A protein surface that mixes leucines with serines and charged side chains poses a double problem: a binder must cover the nonpolar patches without burying polar groups that have no partner. The non-specific lipid-transfer protein of Triticeae presents such a site, built mostly from helices.

Target sequence: MSRSSSFAKASSLTVLLLLALALQQLEADMSMSCSGMLSDLSPCLGFLQGEEDYPSADCCDGASSLVAAAATTADRQEACECLKSAAGEGSAEATAARDLPADCGLSLPFTISPDVDCSQID

Starting minibinder, 66 residues: PISKETLQRYMLAAEEAIEEYKESEEAVEEALDALIEAIKEENEEDAKIAAPFIKIFFRYWKRKRA

In silico complex, binder last:
């Protein structure tokens, strides 16, 4: 059955997902990954989609944690590259992503925009 | 609302799809569209949340490879 084949692939994929998640959780000092950063911002989605005028406390806590975790220049540049991709062209999500740090009272060394030069970030 | 762990699972699946099809931007796009449809079949509310982040990650990957 194709569903059985898909189930077998799903089982293998599920194992890989669990292993990858476990490794990411175990490596406390690993570089920030874009997929991980986006996952941490899940409480921000309502604000990012324009459904909320202000980010929630949970959203700001997540954003604050990401800023705090970006301890090295490489971490900050990677966060810049990841968030730059969220700042798409003229969408409500792009506008919200640009405003999120200020609305949470966070200071970033860059503006989240499609034009930001992440290589200039210390 | 979707849990951080569940969204992380979806985002990791997106990374694996990209790695499997990374030779072709078009193939990656098709694989990610299929992933979003699979998420929608499992839980339509999850897909509404996960799809925007998967699309952001795809844009990130395209920029990095360019």
């Amino acid at each position: 059955m194709s569903r059985s084949s898909s189930f077998a692939k799903a089982s293998s994929l599920t194992v890989l997902l669990l292993l990858a998640l476990a490794l990411q959780q175990l490596e406390a000092d690993m570089s920030m990954s874009c997929s991980g950063m986006l996952s941490d911002l899940s409480p921000c989605l309502g604000f990012l989609q324009g459904e909320e005028d202000y980010p929630s406390a949970d959203c700001c806590d997540g954003a604050s944690s990401l800023v705090a975790a970006a301890a090295t220049t490489a971490d900050r540049q990677e966060a810049c590259e990841c968030l730059k991709s969220a700042a798409g062209e003229g969408s409500a999500e792009a506008t919200a992503a640009r405003d999120l740090p200020a609305d949470c009272g966070l200071s970033l060394p860059f503006t989240i925009s499609p034009d930001v030069d992440c290589s200039q970030i210390d | 609302p979707i849990s951080k762990e569940t969204l992380q699972r979806y985002m990791l699946a997106a990374e694996e799809a990209i790695e499997e099809y990374k030779e072709s931007e078009e193939a990656v796009e098709e694989a990610l569209d299929a992933l979003i449809e699979a998420i929608k079949e499992e839980n339509e509310e999850d897909a509404k949340i996960a799809a925007p982040f998967i699309k952001i990650f795809f844009r990130y990957w395209k920029r990095k490879r360019a």

The binder has three helices and meets the target with the first and third. All structures here are predicted by computer, and every outcome is calculated from the modelled interface rather than measured. Each candidate is made from, and compared with, the best design so far, called the parent. Mutations always refer to the binder.

## Candidate 1: L7M, Q8D, K64Q

On helix 1, L7 rests against target S39 and S42, and Q8 against S39. On helix 3, K64 forms a salt bridge with target E78. The candidate comes out ahead in the prediction and becomes the parent.

The pose shifts. M7 keeps both serine contacts, while D8 touches target M30 and hydrogen bonds to S39, despite the nearby negative charge of D40. Binder M11 also reaches that serine, and Q64 gives up the salt bridge. Better pairing around target S39 may outweigh the electrostatic costs, but no single mutation can be credited.

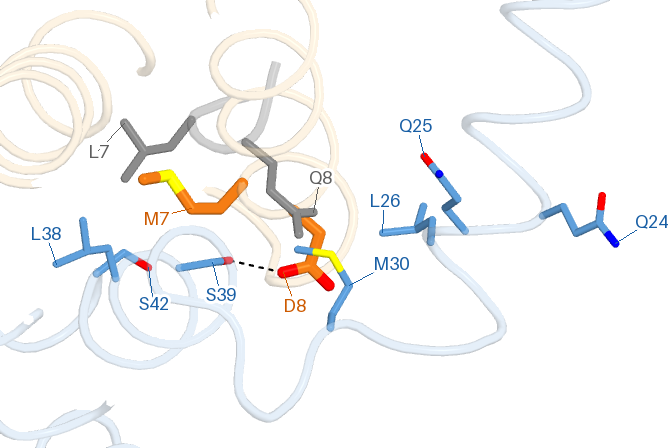
Q8D and L7M near target M30, L38, S39 and S42, with old side chains gray, new ones orange and target residues blue. These views use one predicted model apiece and draw its polar contacts as dashes; the text follows the consensus of the predictions, so the two can differ.

## Candidate 2: I2E, M11Q, R59G

Binder I2, in a loop, grazes target S42. M11 lies across target S35, L38 and S39, and R59 hydrogen bonds to the backbone of target S85. The result is a large predicted loss, with no reliable placement of the binder. A polar amide may cover target L38 poorly, although the other mutations could contribute.

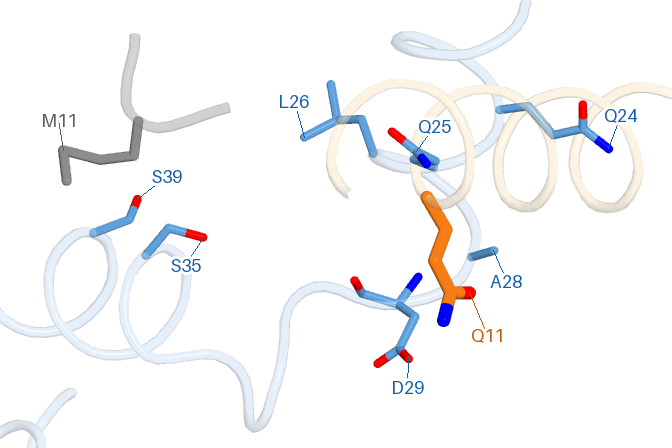
M11Q, overlaid on the parent's pose, near target S35 and S39.

## Candidate 3: M7H, R63H

M7 contacts target S39 and S42. In this parent, R63 on helix 3 forms a salt bridge with target E81, hydrogen bonds to E81 and S85, and lies against K84. The calculation disfavors the pair.

In a shifted pose, H7 keeps both contacts and adds a hydrogen bond to target S39, but H63 only brushes target S85. Histidine, shorter and usually neutral, probably cannot maintain the arginine's network.

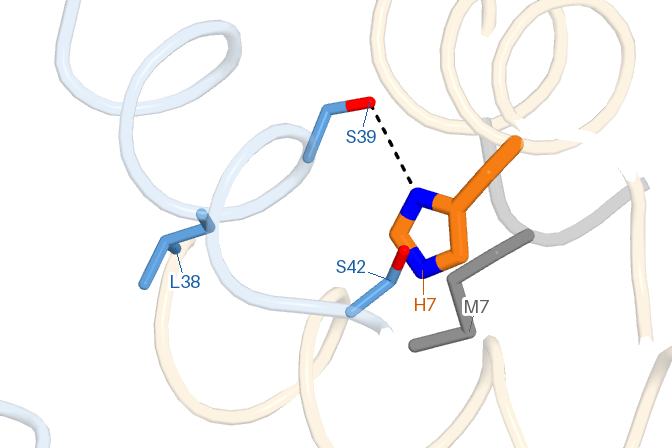
M7H beside target L38, S39 and S42.

## Candidate 4: E5P

E5, early in helix 1, has no consistent partner on the target. Its replacement is predicted to be harmless but brings no advantage, so the parent stays. P5 makes no lasting contact either. Proline lacks the backbone hydrogen that helices use, and is perhaps tolerated because a helix's first turn does not need it.

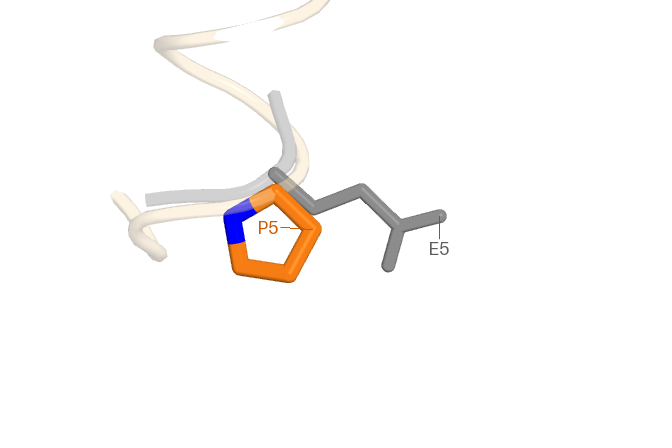
E5P, with no target residue close enough to show.

## Candidate 5: E15D, Y60N, R63N

E15 on helix 1 hydrogen bonds to target S35. On helix 3, Y60 covers target C34, E81 and C82, while R63 engages target E81, K84 and S85. Together the mutations are predicted to be very harmful, and no dependable complex emerges. All three shorten a side chain, so lost reach is a plausible cause.

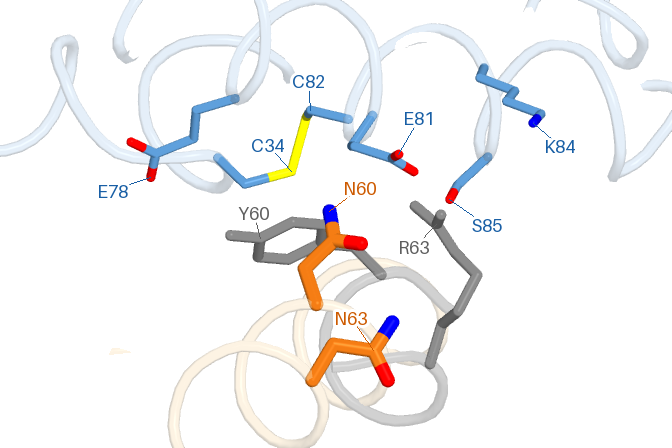
Y60N and R63N near target C34, E81, C82, K84 and S85.

## Candidate 6: F53H

F53, on helix 3, sits among target L38, L41, S42, L45 and L48. The calculation strongly disfavors histidine here and leaves the binder's position uncertain. Histidine preserves a flat ring but introduces polar nitrogens. Four leucine side chains offer these no hydrogen bonds, so burial probably becomes costly.

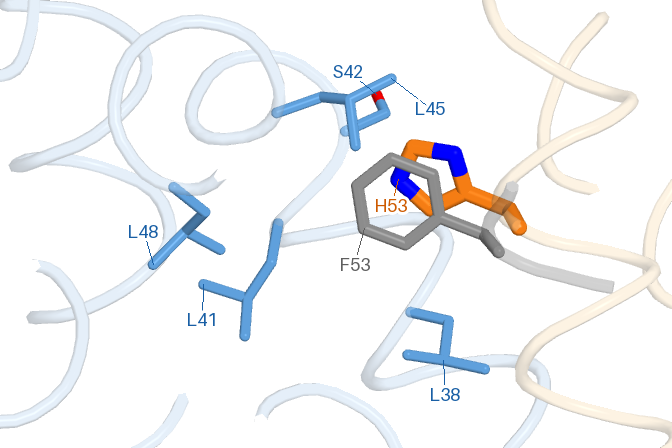
F53H among target L38, L41, S42, L45 and L48.

## Candidate 7: E15D

Here only E15, the hydrogen bond partner of target S35, changes. The candidate falls far behind in the prediction, without a trustworthy pose. Aspartate keeps the charge but is one methylene shorter, which suggests that reach matters. Its weaker tendency to form helices may also count.

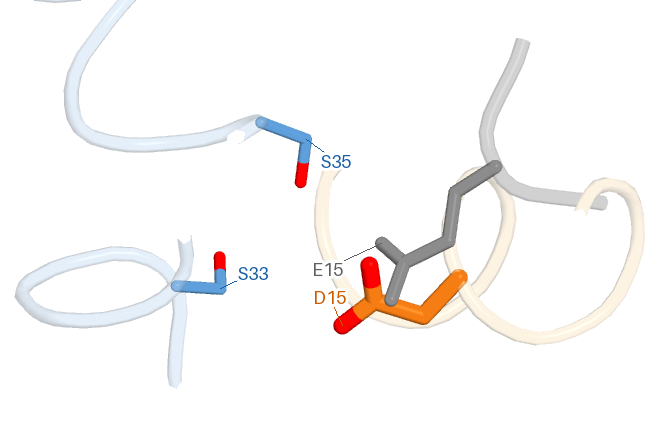
E15D, overlaid on the parent's pose, near target S33 and S35.

## Candidate 8: D8E, F57T

D8 touches target M30 and hydrogen bonds to S39, while F57 on helix 3 covers target C34, S35 and L38. These mutations give a predicted loss.

E8 loses the aspartate's contacts yet remains near the like charge of target D40. T57 trades the ring's packing for a hydrogen bond to target S35, and binder E15 loses its bond to that serine. The new bond seems too little compensation, though the two mutations cannot be judged separately.

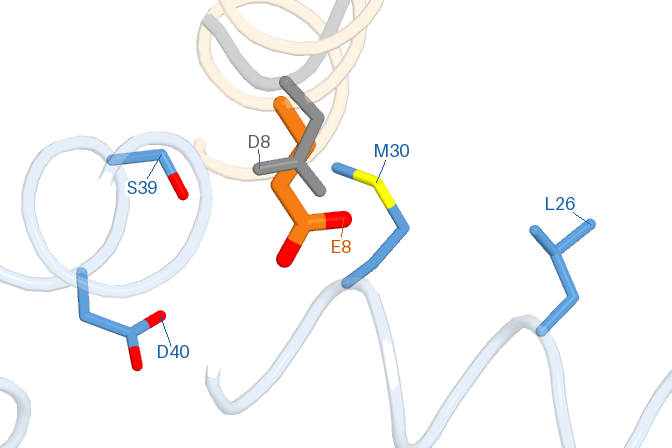
D8E near target L26, M30, S39 and D40.

## Candidate 9: I49S, Y60Q, R63H

Along helix 3, I49 meets target L45, Y60 meets target C34, E81 and C82, and R63 meets target E81, K84 and S85. A large predicted loss follows, and the model settles on no clear arrangement. Removing nonpolar surface at both ends of the helix's contact face, along with the arginine, plausibly leaves too little to hold it.

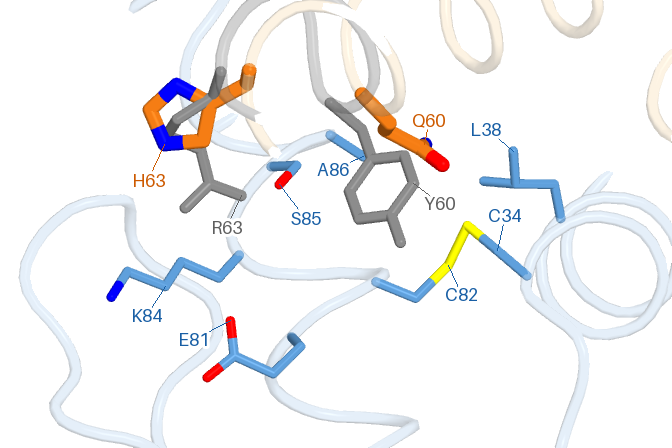
Y60Q and R63H near target C34, E81, C82, K84 and S85.

## Candidate 10: A17I, F53L

A17 on helix 1 makes no regular target contact, whereas F53 occupies the target's leucine cluster. The prediction is essentially unchanged, and the parent is retained.

I17 stays off the interface, and L53 touches only target L38 and S42. Set beside F53H, this suggests that nonpolar character matters more at position 53 than an aromatic ring does.

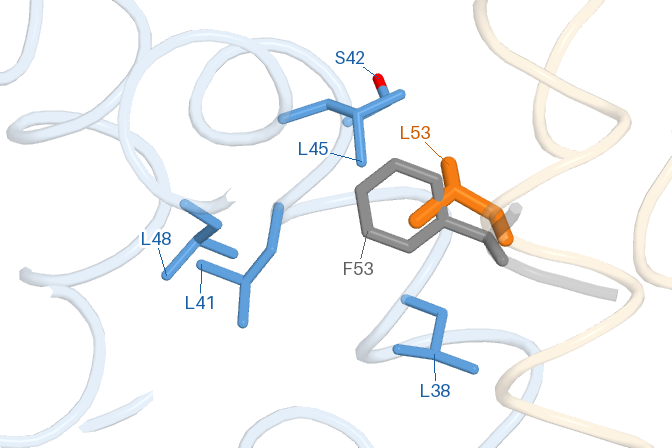
F53L among target L38, L41, S42, L45 and L48.

## Candidate 11: E16W, K48R

E16 on helix 1 lacks a stable target partner, and K48 on helix 3 only skims target L45. The candidate comes out about level in the prediction and is not kept. W16 finds no lasting contact, and R48 merely grazes target L45 and E51. Extra bulk apparently adds little where it does not engage the target.

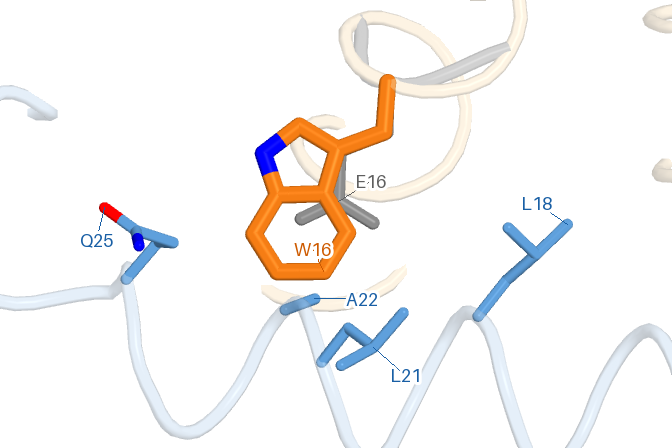
E16W near target L18, L21, A22 and Q25, with the parent overlaid on the new pose.

## Candidate 12: P1S

P1, in the binder's N-terminal loop, has no persistent contact with the target. Serine is favored by the calculation and is carried forward. S1 has no persistent contact either, and binder D8 no longer touches target M30. The contacts do not explain this gain.

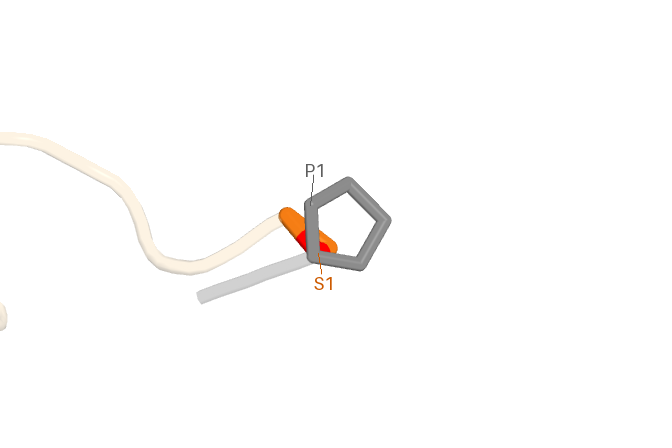
P1S, with no target residue near enough to draw.

## Candidate 13: D33E, A66Q

D33 lies on helix 2 and A66 at the binder's C-terminus, and neither steadily touches the target. The pair is predicted to be helpful, and both mutations enter the parent. The new residues also remain off the interface. Glutamate suits helices better than aspartate, so an effect on the binder's fold is conceivable, but the cause is unresolved.

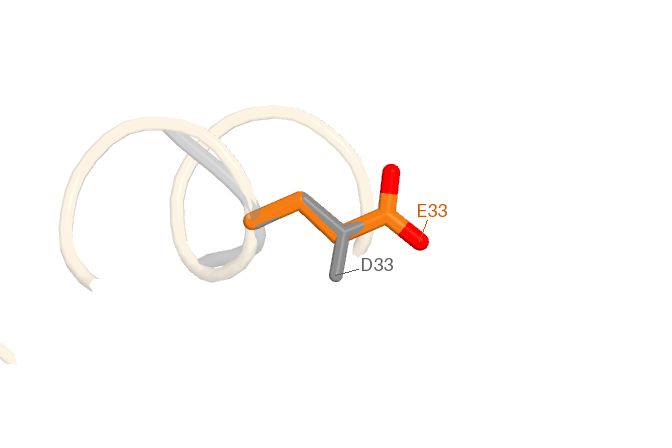
D33E, with no target residue within drawing range.

## Candidate 14: M11K, P52I, Y60L

M11 spans target S35, L38 and S39, and P52 on helix 3 leans on target L45. Y60 covers target C34, E81 and C82, and in this parent also hydrogen bonds to E78 and, through backbone, S85. The calculation heavily disfavors the combination and yields no credible pose. Lysine would bring a charge near target L38, and leucine lacks tyrosine's ring and hydroxyl. Either could hurt, as could replacing the proline.

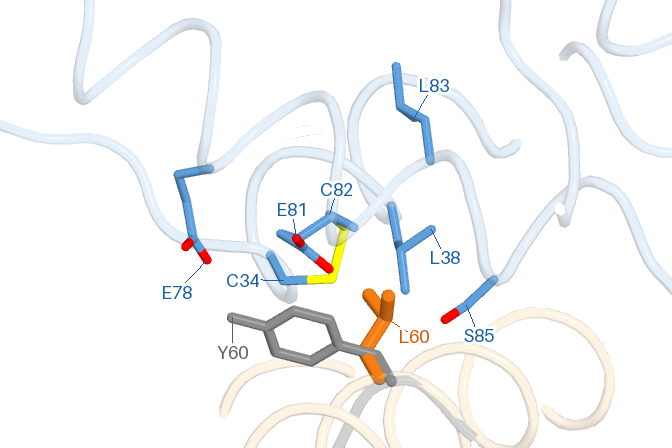
Y60L, overlaid on the parent's pose, near target C34, E78, E81, C82 and S85.

## Candidate 15: F57L, Y60E

The rings of F57 and Y60 both touch target C34, the first also covering S35 and L38, the second engaging E78, E81, C82 and S85. The predicted loss is large, and the binder cannot be placed with confidence. Likely contributors are reduced packing and repulsion between the new glutamate and target E78 and E81.

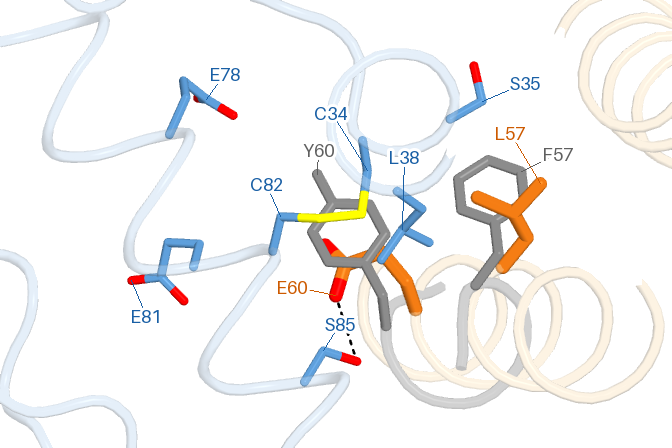
Y60E and F57L near target C34, L38, E78, E81 and C82.

## Candidate 16: I49V, F53H

I49 contacts target L45, one of the leucines around binder F53. This candidate ends far behind in the prediction, its pose unresolved. F53H alone had the same effect in an earlier parent, so the polar ring probably suffices, and little can be learned about valine.

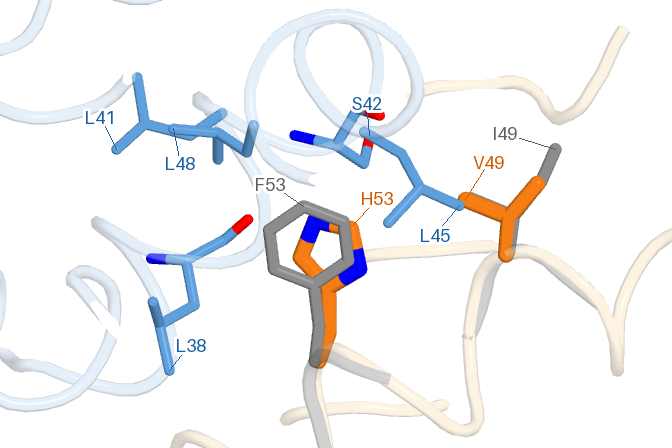
F53H and I49V, overlaid on the parent's pose, near target L38, L41, L45 and L48.

## Candidate 17: E15S, F53Y, I56F

E15 bonds to target S35, F53 fills the leucine cluster, and I56 on helix 3 touches target L38, S85 and A86. The set is predicted to be very harmful, so the parent stands.

S15 scarcely reaches target S35. Y53 keeps most of the packing and hydrogen bonds to the backbone of target L41 and L45. F56 retains target L38 and A86 and gains a backbone hydrogen bond to S85, while binder Y60 loses its own. Short reach at position 15 would agree with E15D, though the two larger side chains may also fit poorly. New hydrogen bonds do not guarantee a predicted gain.

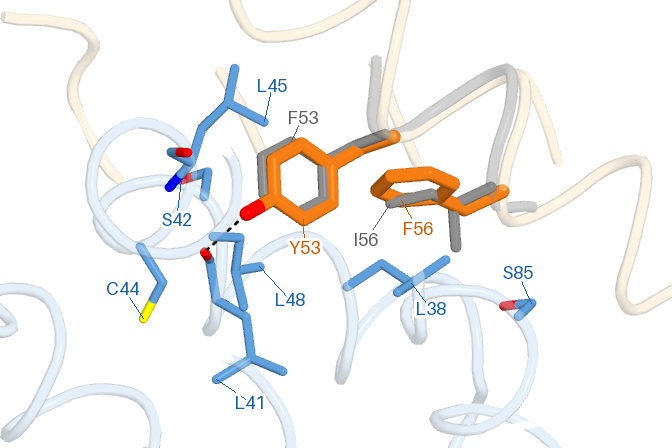
F53Y and I56F near target L38, L41, L45, L48 and S85.

## What the predictions favor

The best design is candidate 13, which carries P1S, L7M, Q8D, D33E, K64Q and A66Q. It comes out far ahead of the start in the prediction, with a confidently modelled interface.

Final sequence: SISKETMDRYMLAAEEAIEEYKESEEAVEEALEALIEAIKEENEEDAKIAAPFIKIFFRYWKRQRQ

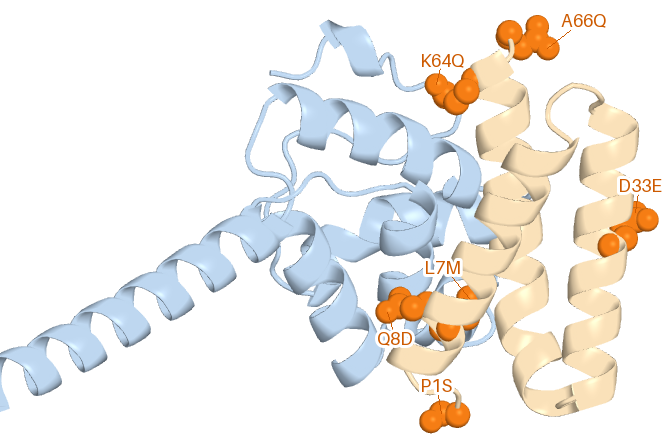
The final complex, with the target pale blue, the binder pale orange and side chains that differ from the start as orange spheres.

The predictions favor a nonpolar face on helix 3, where I49, P52, F53, I56 and F57 cover the target surface around L38 and L45. Position 53 accepts phenylalanine or leucine, but not histidine. Further along, Y60 covers target C34 and C82 and bonds to E78, while R59 and R63 reach target S85 and K84, respectively. Every candidate replacing binder M11, F57, R59, Y60 or R63 falls behind, although none isolates those mutations.

On helix 1, the favored design places methionines at 7 and 11 over target S35, L38, S39 and S42, with polar partners around them: K4 for target D40, D8 for target S39 and E15 for target S35. Positions away from the interface allow more freedom and can bring predicted gains. The clearest changes to avoid are shortening the glutamate at 15 and putting a polar ring such as histidine among the target's leucines.